The target is the RNA polymerase sigma factor 70 region 4 type 2 domain-containing protein.

Target sequence: MPLDKKRLKRYRGNKSRLKRIDQKITELCSREVEVVSGKVVGSSEDFPYIEVRTSVQMYDPEENDNLNKQIRRKEAERLALWKEVHEVEEYIENIPDPEIKEIFELSFVEGKKQQEIAEQLHIDRSYVSKKINSYLKDSHFSQK

Starting binder sequence: MEKIIILLLIIIITLIIIKKAKIYLKKNGGKPDYKERQKAQRIIRLAKHIARKAMEPLYVIIKKEQ

Modelled complex:
């Protein structure tokens, strides 16, 4: 999937969603499966031969299977999101110019506004915007 | 290489935890302490999730180094 500015801007939200999915999966993994009472029908071996009913507590197999399916579905959702997040992280890590790399990290990973980036790096705010757009335009992964 | 070793250790440790929990469940099968059986099953679910989660970056790292 090609990287563009929209995917870069979504990174922080996707990272947050990834944390929430991890929390949900942990909760699902920790959930207790309800116990159901099962009925077992048998006959007495002693005379008179009568029907004997016994109530036993059983692990609910349908609820257990449903829980495992929910976990697997959330894991698939997590994987898709993790791949998107990982592609952004690799893109930024592979930026060869350390000045541009720091601008991208401050803007998209830390979520700082362009003015904050300019103040931290002691550069002009318009320079930050121009470097981001120029690098994306020149990048192999840039698409508009 | 250190990242690959760490991920492999995580996977190995979780597989050991799963194996021990399954042995515990078989050894105590039919016992009335349902809470401990629920606890072991929750441990197995969590360990399986952790192992699967570790495999994702492992595949990416191995592919990149080839």

All structures and binding outcomes described here come from a structure prediction model, and none has been measured.

The first design applies Y34->F + K64->R to the starting binder, our initial template. Y34, in a binder loop, touches target V35, while K64, on the binder's second helix, forms a salt bridge with target E90. Predicted binding is unchanged, and the template stays. F34 spreads across target V35, Q57, M58 and Y59, and R64 keeps the bridge. Both replacements preserve the basic chemistry, which may explain the even result.

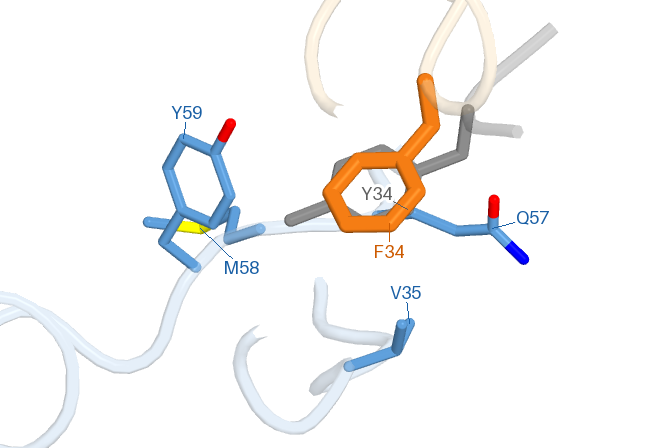
Y34->F beside target V35, Q57, M58 and Y59, with the old side chain gray, the new one orange and target residues blue. Each close-up shows one of several predicted models, with close polar atoms joined by dashes; the text follows the consensus of the predictions, so the two can differ.

The next design is Y34->F + R42->G + K53->L + P57->L. On the target, Y34 meets V35, R42 engages S30 and E32, K53 pairs with D22 and rests against R78, and P57 touches W82. Predicted binding is greatly reduced. No reliable binding arrangement emerges, so new contacts cannot be read. Removing salt bridges while putting flexible glycine into a helix is a plausible cause.

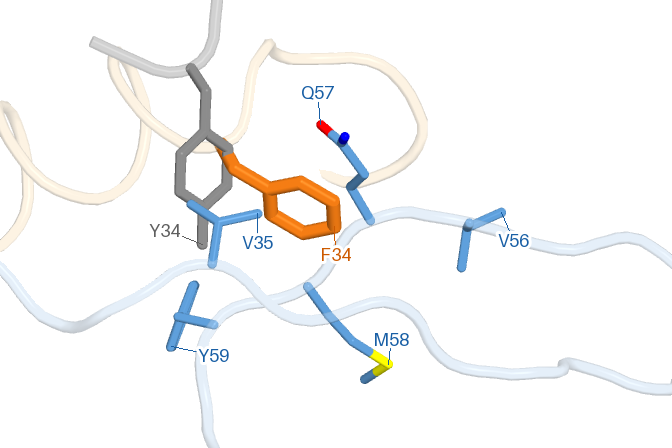
Y34->F near target V35, Q57, M58 and Y59.

R42->V + R52->K replaces two arginines on the second helix. R42 hydrogen-bonds to the backbone of target S30 and pairs with E32, while R52 pairs with target E75. The design is expected neither to help nor to hurt, and is set aside. V42 touches only S30, and K52 retains its bridge. The charge at 42 seems dispensable here, perhaps offset by new contacts such as binder R45 bonding to target N68.

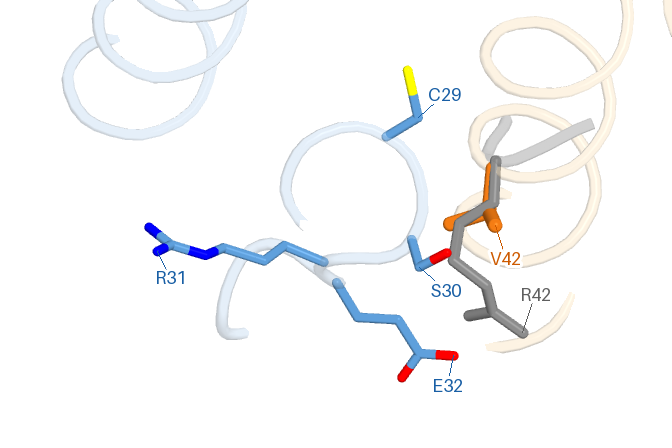
R42->V beside target C29, S30, R31 and E32.

In Q38->F + R45->I, the outgoing Q38 touches target E32 and Y59 and bonds to the V33 backbone. R45 lies against target C29 and L67 and bonds to N64 and the R31 backbone. Predicted binding stays level, so the template stands. The binder shifts, with F38 meeting target V33, Y59 and N64, and I45 keeping only C29. Binder R42 takes over the bonds to R31 and N64, which may mask the loss of R45.

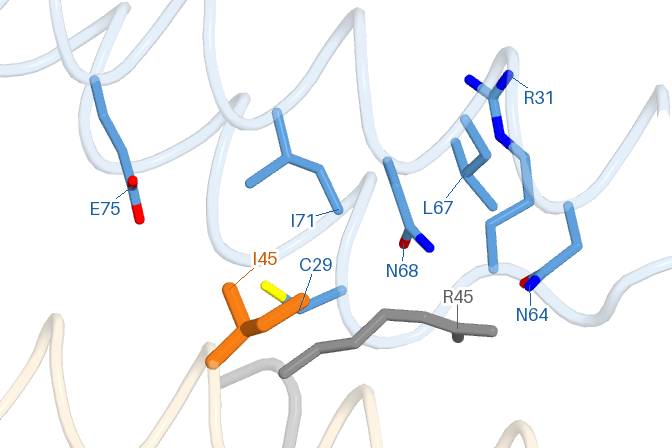
R45->I among target C29, R31, N64 and L67.

Q41->H + E56->L alters a glutamine that rests on target Y59 and a glutamate that pairs with target R78 and touches L79. Predicted binding is improved, and this design becomes the template. H41 stays on Y59, while L56 settles against target L79 and W82. Binder R45 also reaches target I71, and binder P57 largely leaves W82. Covering a hydrophobic patch with leucine may be worth more than the lost salt bridge, though H41 could share the credit.

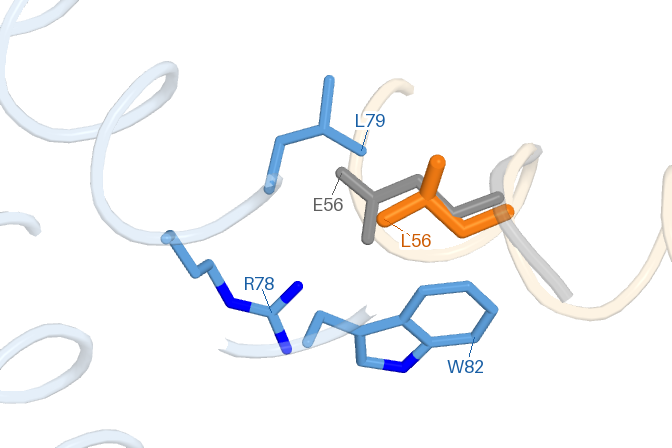
E56->L beside target R78, L79 and W82.

That template now receives Y34->F + Q38->R + H41->R + L56->R. On the target, Y34 touches V35 and Q57, Q38 meets E32, V33 and Y59, H41 also meets Y59, and L56 covers L79 and W82. The combination is expected to hurt badly, and the binder cannot be placed with confidence. The arginines may crowd positive charge onto an already basic helix while sacrificing the leucine's hydrophobic fit.

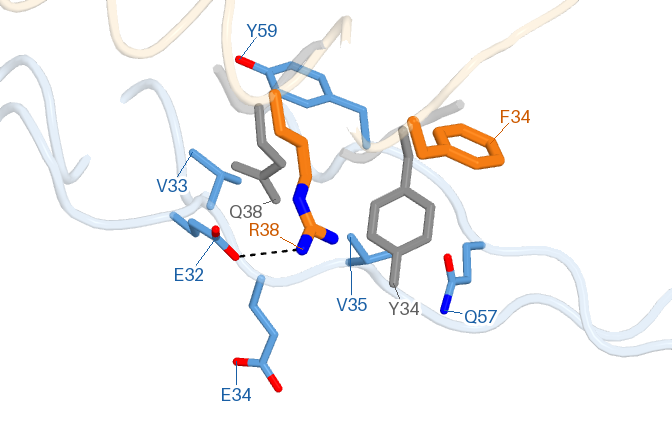
Q38->R and Y34->F near target E32, V33, V35 and Y59.

R45->W + P57->I removes an arginine that bonds to target N64 and the backbones of C29 and R31 while lying along L67 and I71. P57 only grazes target W82. Predicted binding is reduced. The binder sits differently, with W45 against target S30 and I57 lacking a lasting partner. A rigid, bulky ring probably cannot occupy the space that a slender arginine threads through.

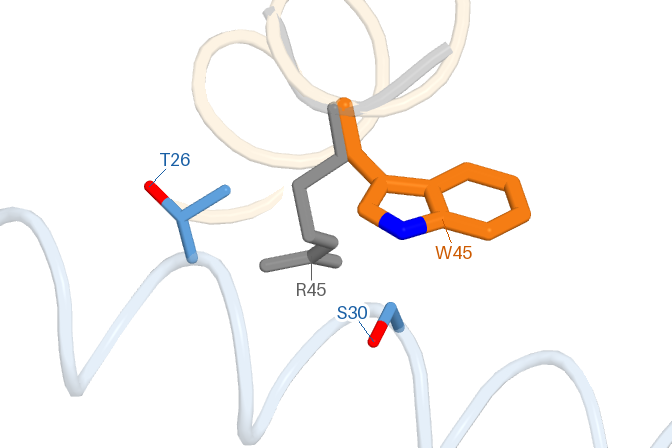
R45->W near target T26 and S30, with the old binder superimposed on the new pose.

L46->M + H49->F changes the middle of the second helix, where L46 touches target C29 and H49 touches target I25 and hydrogen-bonds to E75. The pair is expected to help, and both replacements enter the template. M46 spans target T26 and C29, and F49 contacts D22, I25, E75 and R78. Even charged residues have carbon stretches that a ring can rest on, so broader packing likely outweighs the lost hydrogen bond. The two contributions cannot be separated.

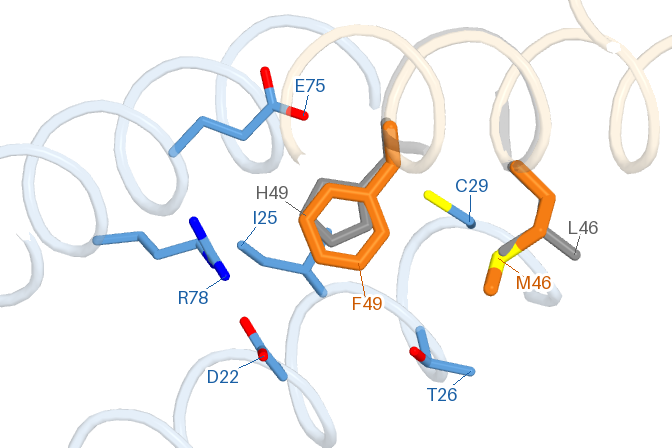
H49->F and L46->M among target D22, I25, T26, C29, E75 and R78.

In P32->G + K35->E + Q38->N + K48->N, only Q38 has regular target partners, namely E32, V33 and Y59. Predicted binding is sharply reduced, with no trustworthy placement of the binder. Contacts cannot identify the cause. A looser loop, a less stable helix or the loss of positive charge could each contribute.

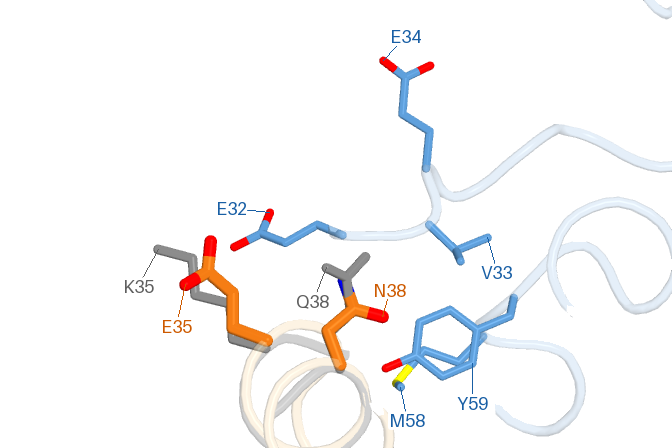
Q38->N and K35->E near target E32, V33 and Y59, with the variant superimposed on the earlier pose.

Next comes K19->I + Q38->N + P57->D + K64->R. K19, on the first helix, has no steady partner. Q38 meets target E32, V33 and Y59, P57 brushes W82, and K64 pairs with E90. Predicted binding is improved, and all four replacements join the template. N38 keeps E32, Y59 and the V33 backbone bond, R64 retains its bridge while lying against target E90 and E93, and binder H41 gains a hydrogen bond to Y59. I19 and D57 make no lasting contact. The gain may be shared, and N38 alone seems unlikely to explain the previous design's drop.

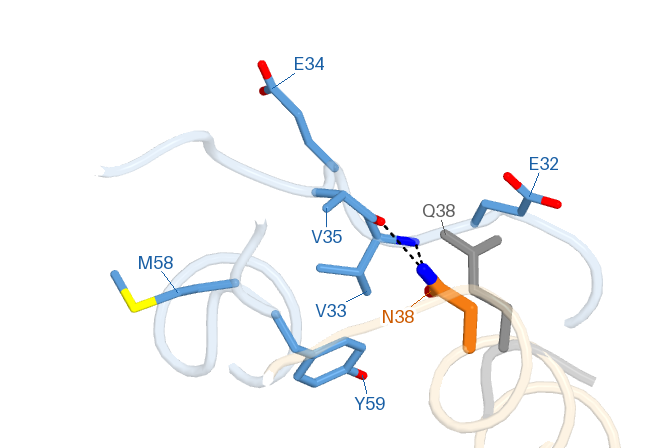
Q38->N beside target E32, V33 and Y59.

R37->L + R52->L exchanges an arginine that skims target Y59 and another that forms a salt bridge with target E75. Predicted binding is unchanged, and neither replacement is kept. Each leucine only brushes the old partner, while the binder's own Y59 gains contact with target W82. The E75 bridge appears to add little, as is common for charge pairs exposed to water.

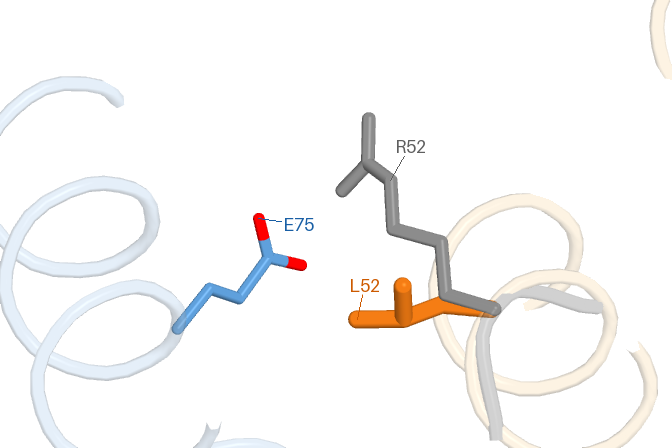
R52->L beside target E75.

With R37->V + F49->N, the design changes that light contact with target Y59 and the ring that covers target D22, I25 and R78. This is expected to hurt severely. V37 rests on Y59, while N49 bonds to target T26 and touches C29, and binder M46 trades T26 for S30. Loss of the ring's packing is the likelier cause, since a small polar side chain cannot cover the same surface.

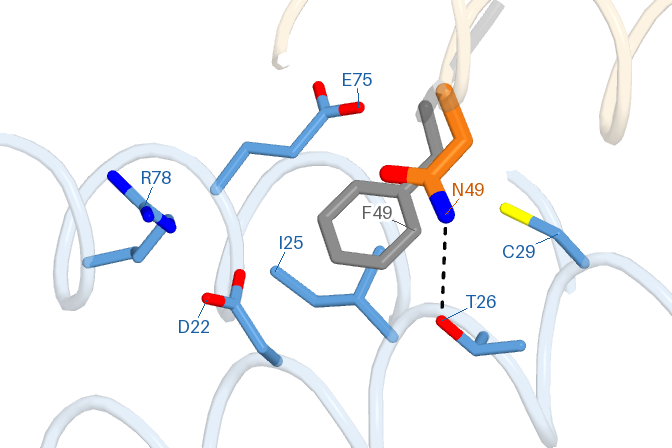
F49->N among target D22, I25, T26, C29 and R78.

I44->V + R52->L combines a position without a regular partner and the arginine paired with target E75. Predicted binding holds steady, and the template is retained. Neither new residue keeps a stable target contact, again suggesting that this salt bridge is optional.

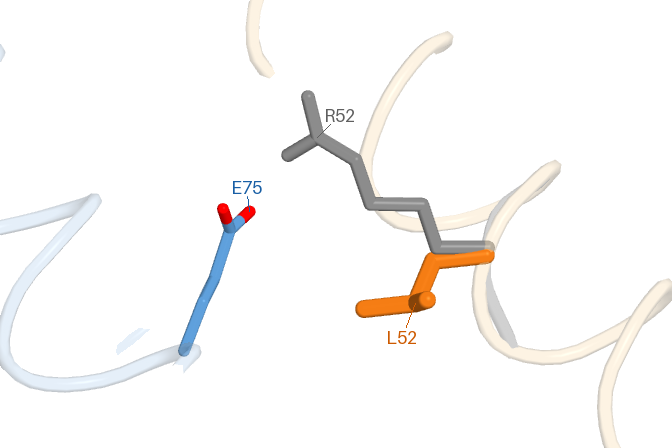
R52->L near target E75.

In I17->L + R37->L, the first-helix I17 has no lasting target contact, and R37 grazes target Y59. No change in binding is expected, and the pair is not adopted. L17 remains uninvolved, while L37 leans on Y59 and binder H41 loses its hydrogen bond to that tyrosine. These differences may cancel, or both may be minor.

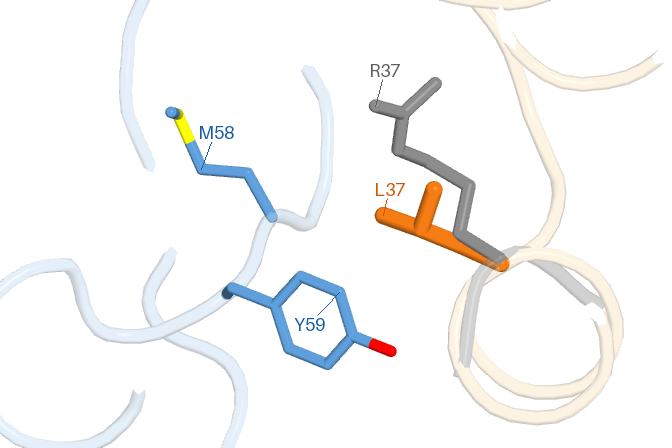
R37->L near target M58 and Y59, with the old binder superimposed on the new pose.

D33->N + R45->K + F49->Y + R64->N alters a partnerless loop residue and three interface positions. On the target, R45 bonds to N64, N68 and the R31 backbone, F49 covers D22, I25 and R78, and R64 engages E90 and E93. Predicted binding is reduced. K45 still lies along C29, L67 and I71 but bonds only to target N64. Y49 bonds to D22 and touches I25 but leaves R78, and the binder's new N64 scarcely reaches E90. Several modest losses probably add up.

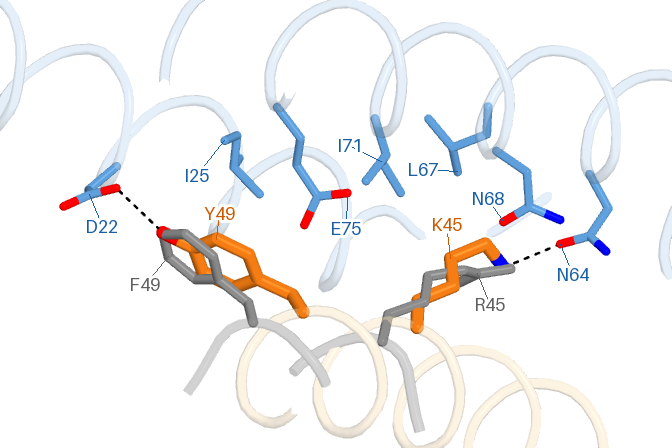
R45->K and F49->Y among target D22, I25, N64, L67, N68 and I71.

L56->Y + R64->K replaces the leucine on target L79 and W82 and the arginine beside target E90 and E93. Predicted binding is greatly reduced. Y56 touches the same residues, and K64 stays against E90 while bridging to E93, so the contacts do not explain a drop this large. Since earlier templates carried K64, suspicion falls on the larger, more polar tyrosine. Binder K53 also comes close to target R78, a potentially repulsive pairing.

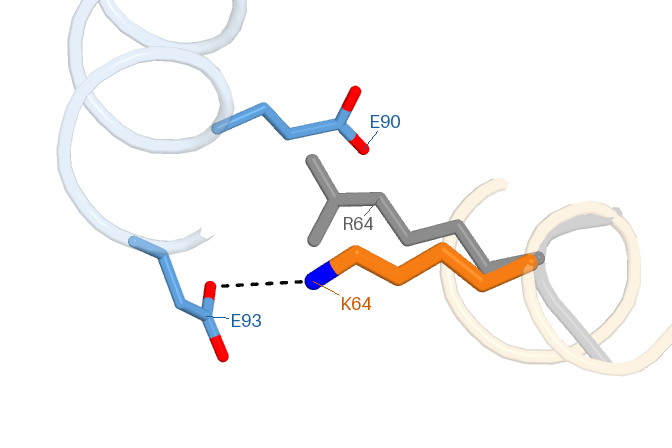
R64->K near target E90 and E93, with the old binder superimposed on the new pose.

F49->S + R52->D + K53->Q + L56->V runs along one face of the second helix. On the target, F49 covers D22, I25 and R78, R52 pairs with E75, K53 touches R78, and L56 meets L79 and W82. The set is expected to hurt greatly, and yields no dependable arrangement. Shrinking both hydrophobic side chains probably strips away packing, and D52 may repel E75.

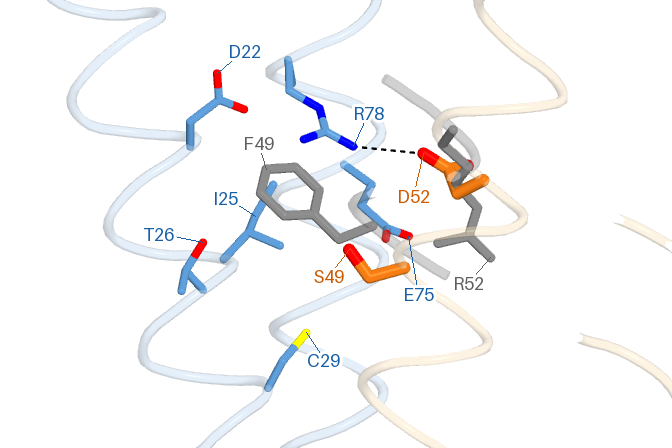
F49->S and R52->D near target D22, I25, E75 and R78.

R37->L + K48->S removes two positive charges, from an arginine that skims target Y59 and a lysine with no regular partner. Predicted binding is unchanged, leaving the template in place. L37 brushes Y59, and S48 finds no partner. Binder H41 and R45 lose their hydrogen bonds to target Y59 and the R31 backbone, respectively, suggesting that neither bond is essential.

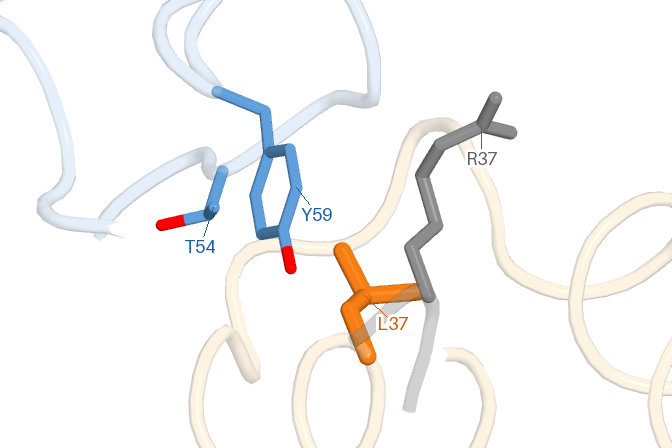
R37->L near target T54 and Y59.

The best design overall carries K19->I + Q38->N + Q41->H + L46->M + H49->F + E56->L + P57->D + K64->R. Its predicted binding is greatly improved over the start, with moderate confidence in the modelled interface.

Final binder sequence: MEKIIILLLIIIITLIIIIKAKIYLKKNGGKPDYKERNKAHRIIRMAKFIARKAMLDLYVIIKREQ

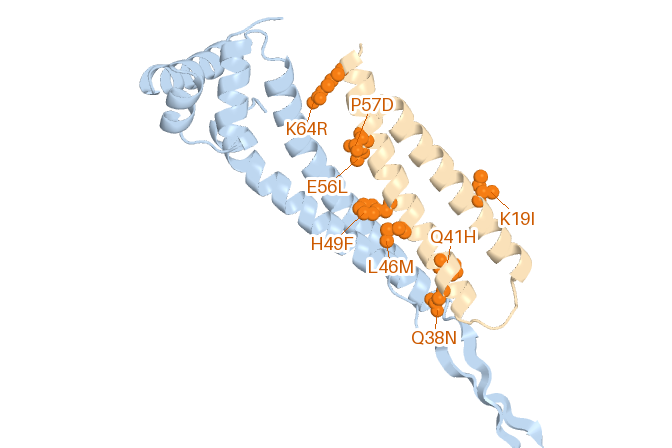
The whole final complex, with the target pale blue, the binder pale orange and side chains that differ from the start as orange spheres.

For this target, the predictions favor one helical face with hydrophobic packing in the middle and polar contacts toward the ends. They favor phenylalanine at binder position 49 against target D22, I25 and R78, methionine at 46 against T26 and C29, and leucine at 56 against L79 and W82. Binder V60, never varied, extends this surface to target W82 and H86. Toward one end, binder N38 and H41 meet target Y59, and arginine at 45 reaches target N64 and N68. At the other, a positive side chain at 64 suits target E90 and E93. Binder positions 37, 44 and 48 look tolerant, and the salt bridges from 42 and 52 each appear optional.

The predictions disfavor designs with small polar residues at 49, tyrosine, arginine or valine at 56, tryptophan or lysine at 45, glycine at 42, or several added arginines on the binding face. Because every replacement comes with others, these preferences remain inferences from combinations.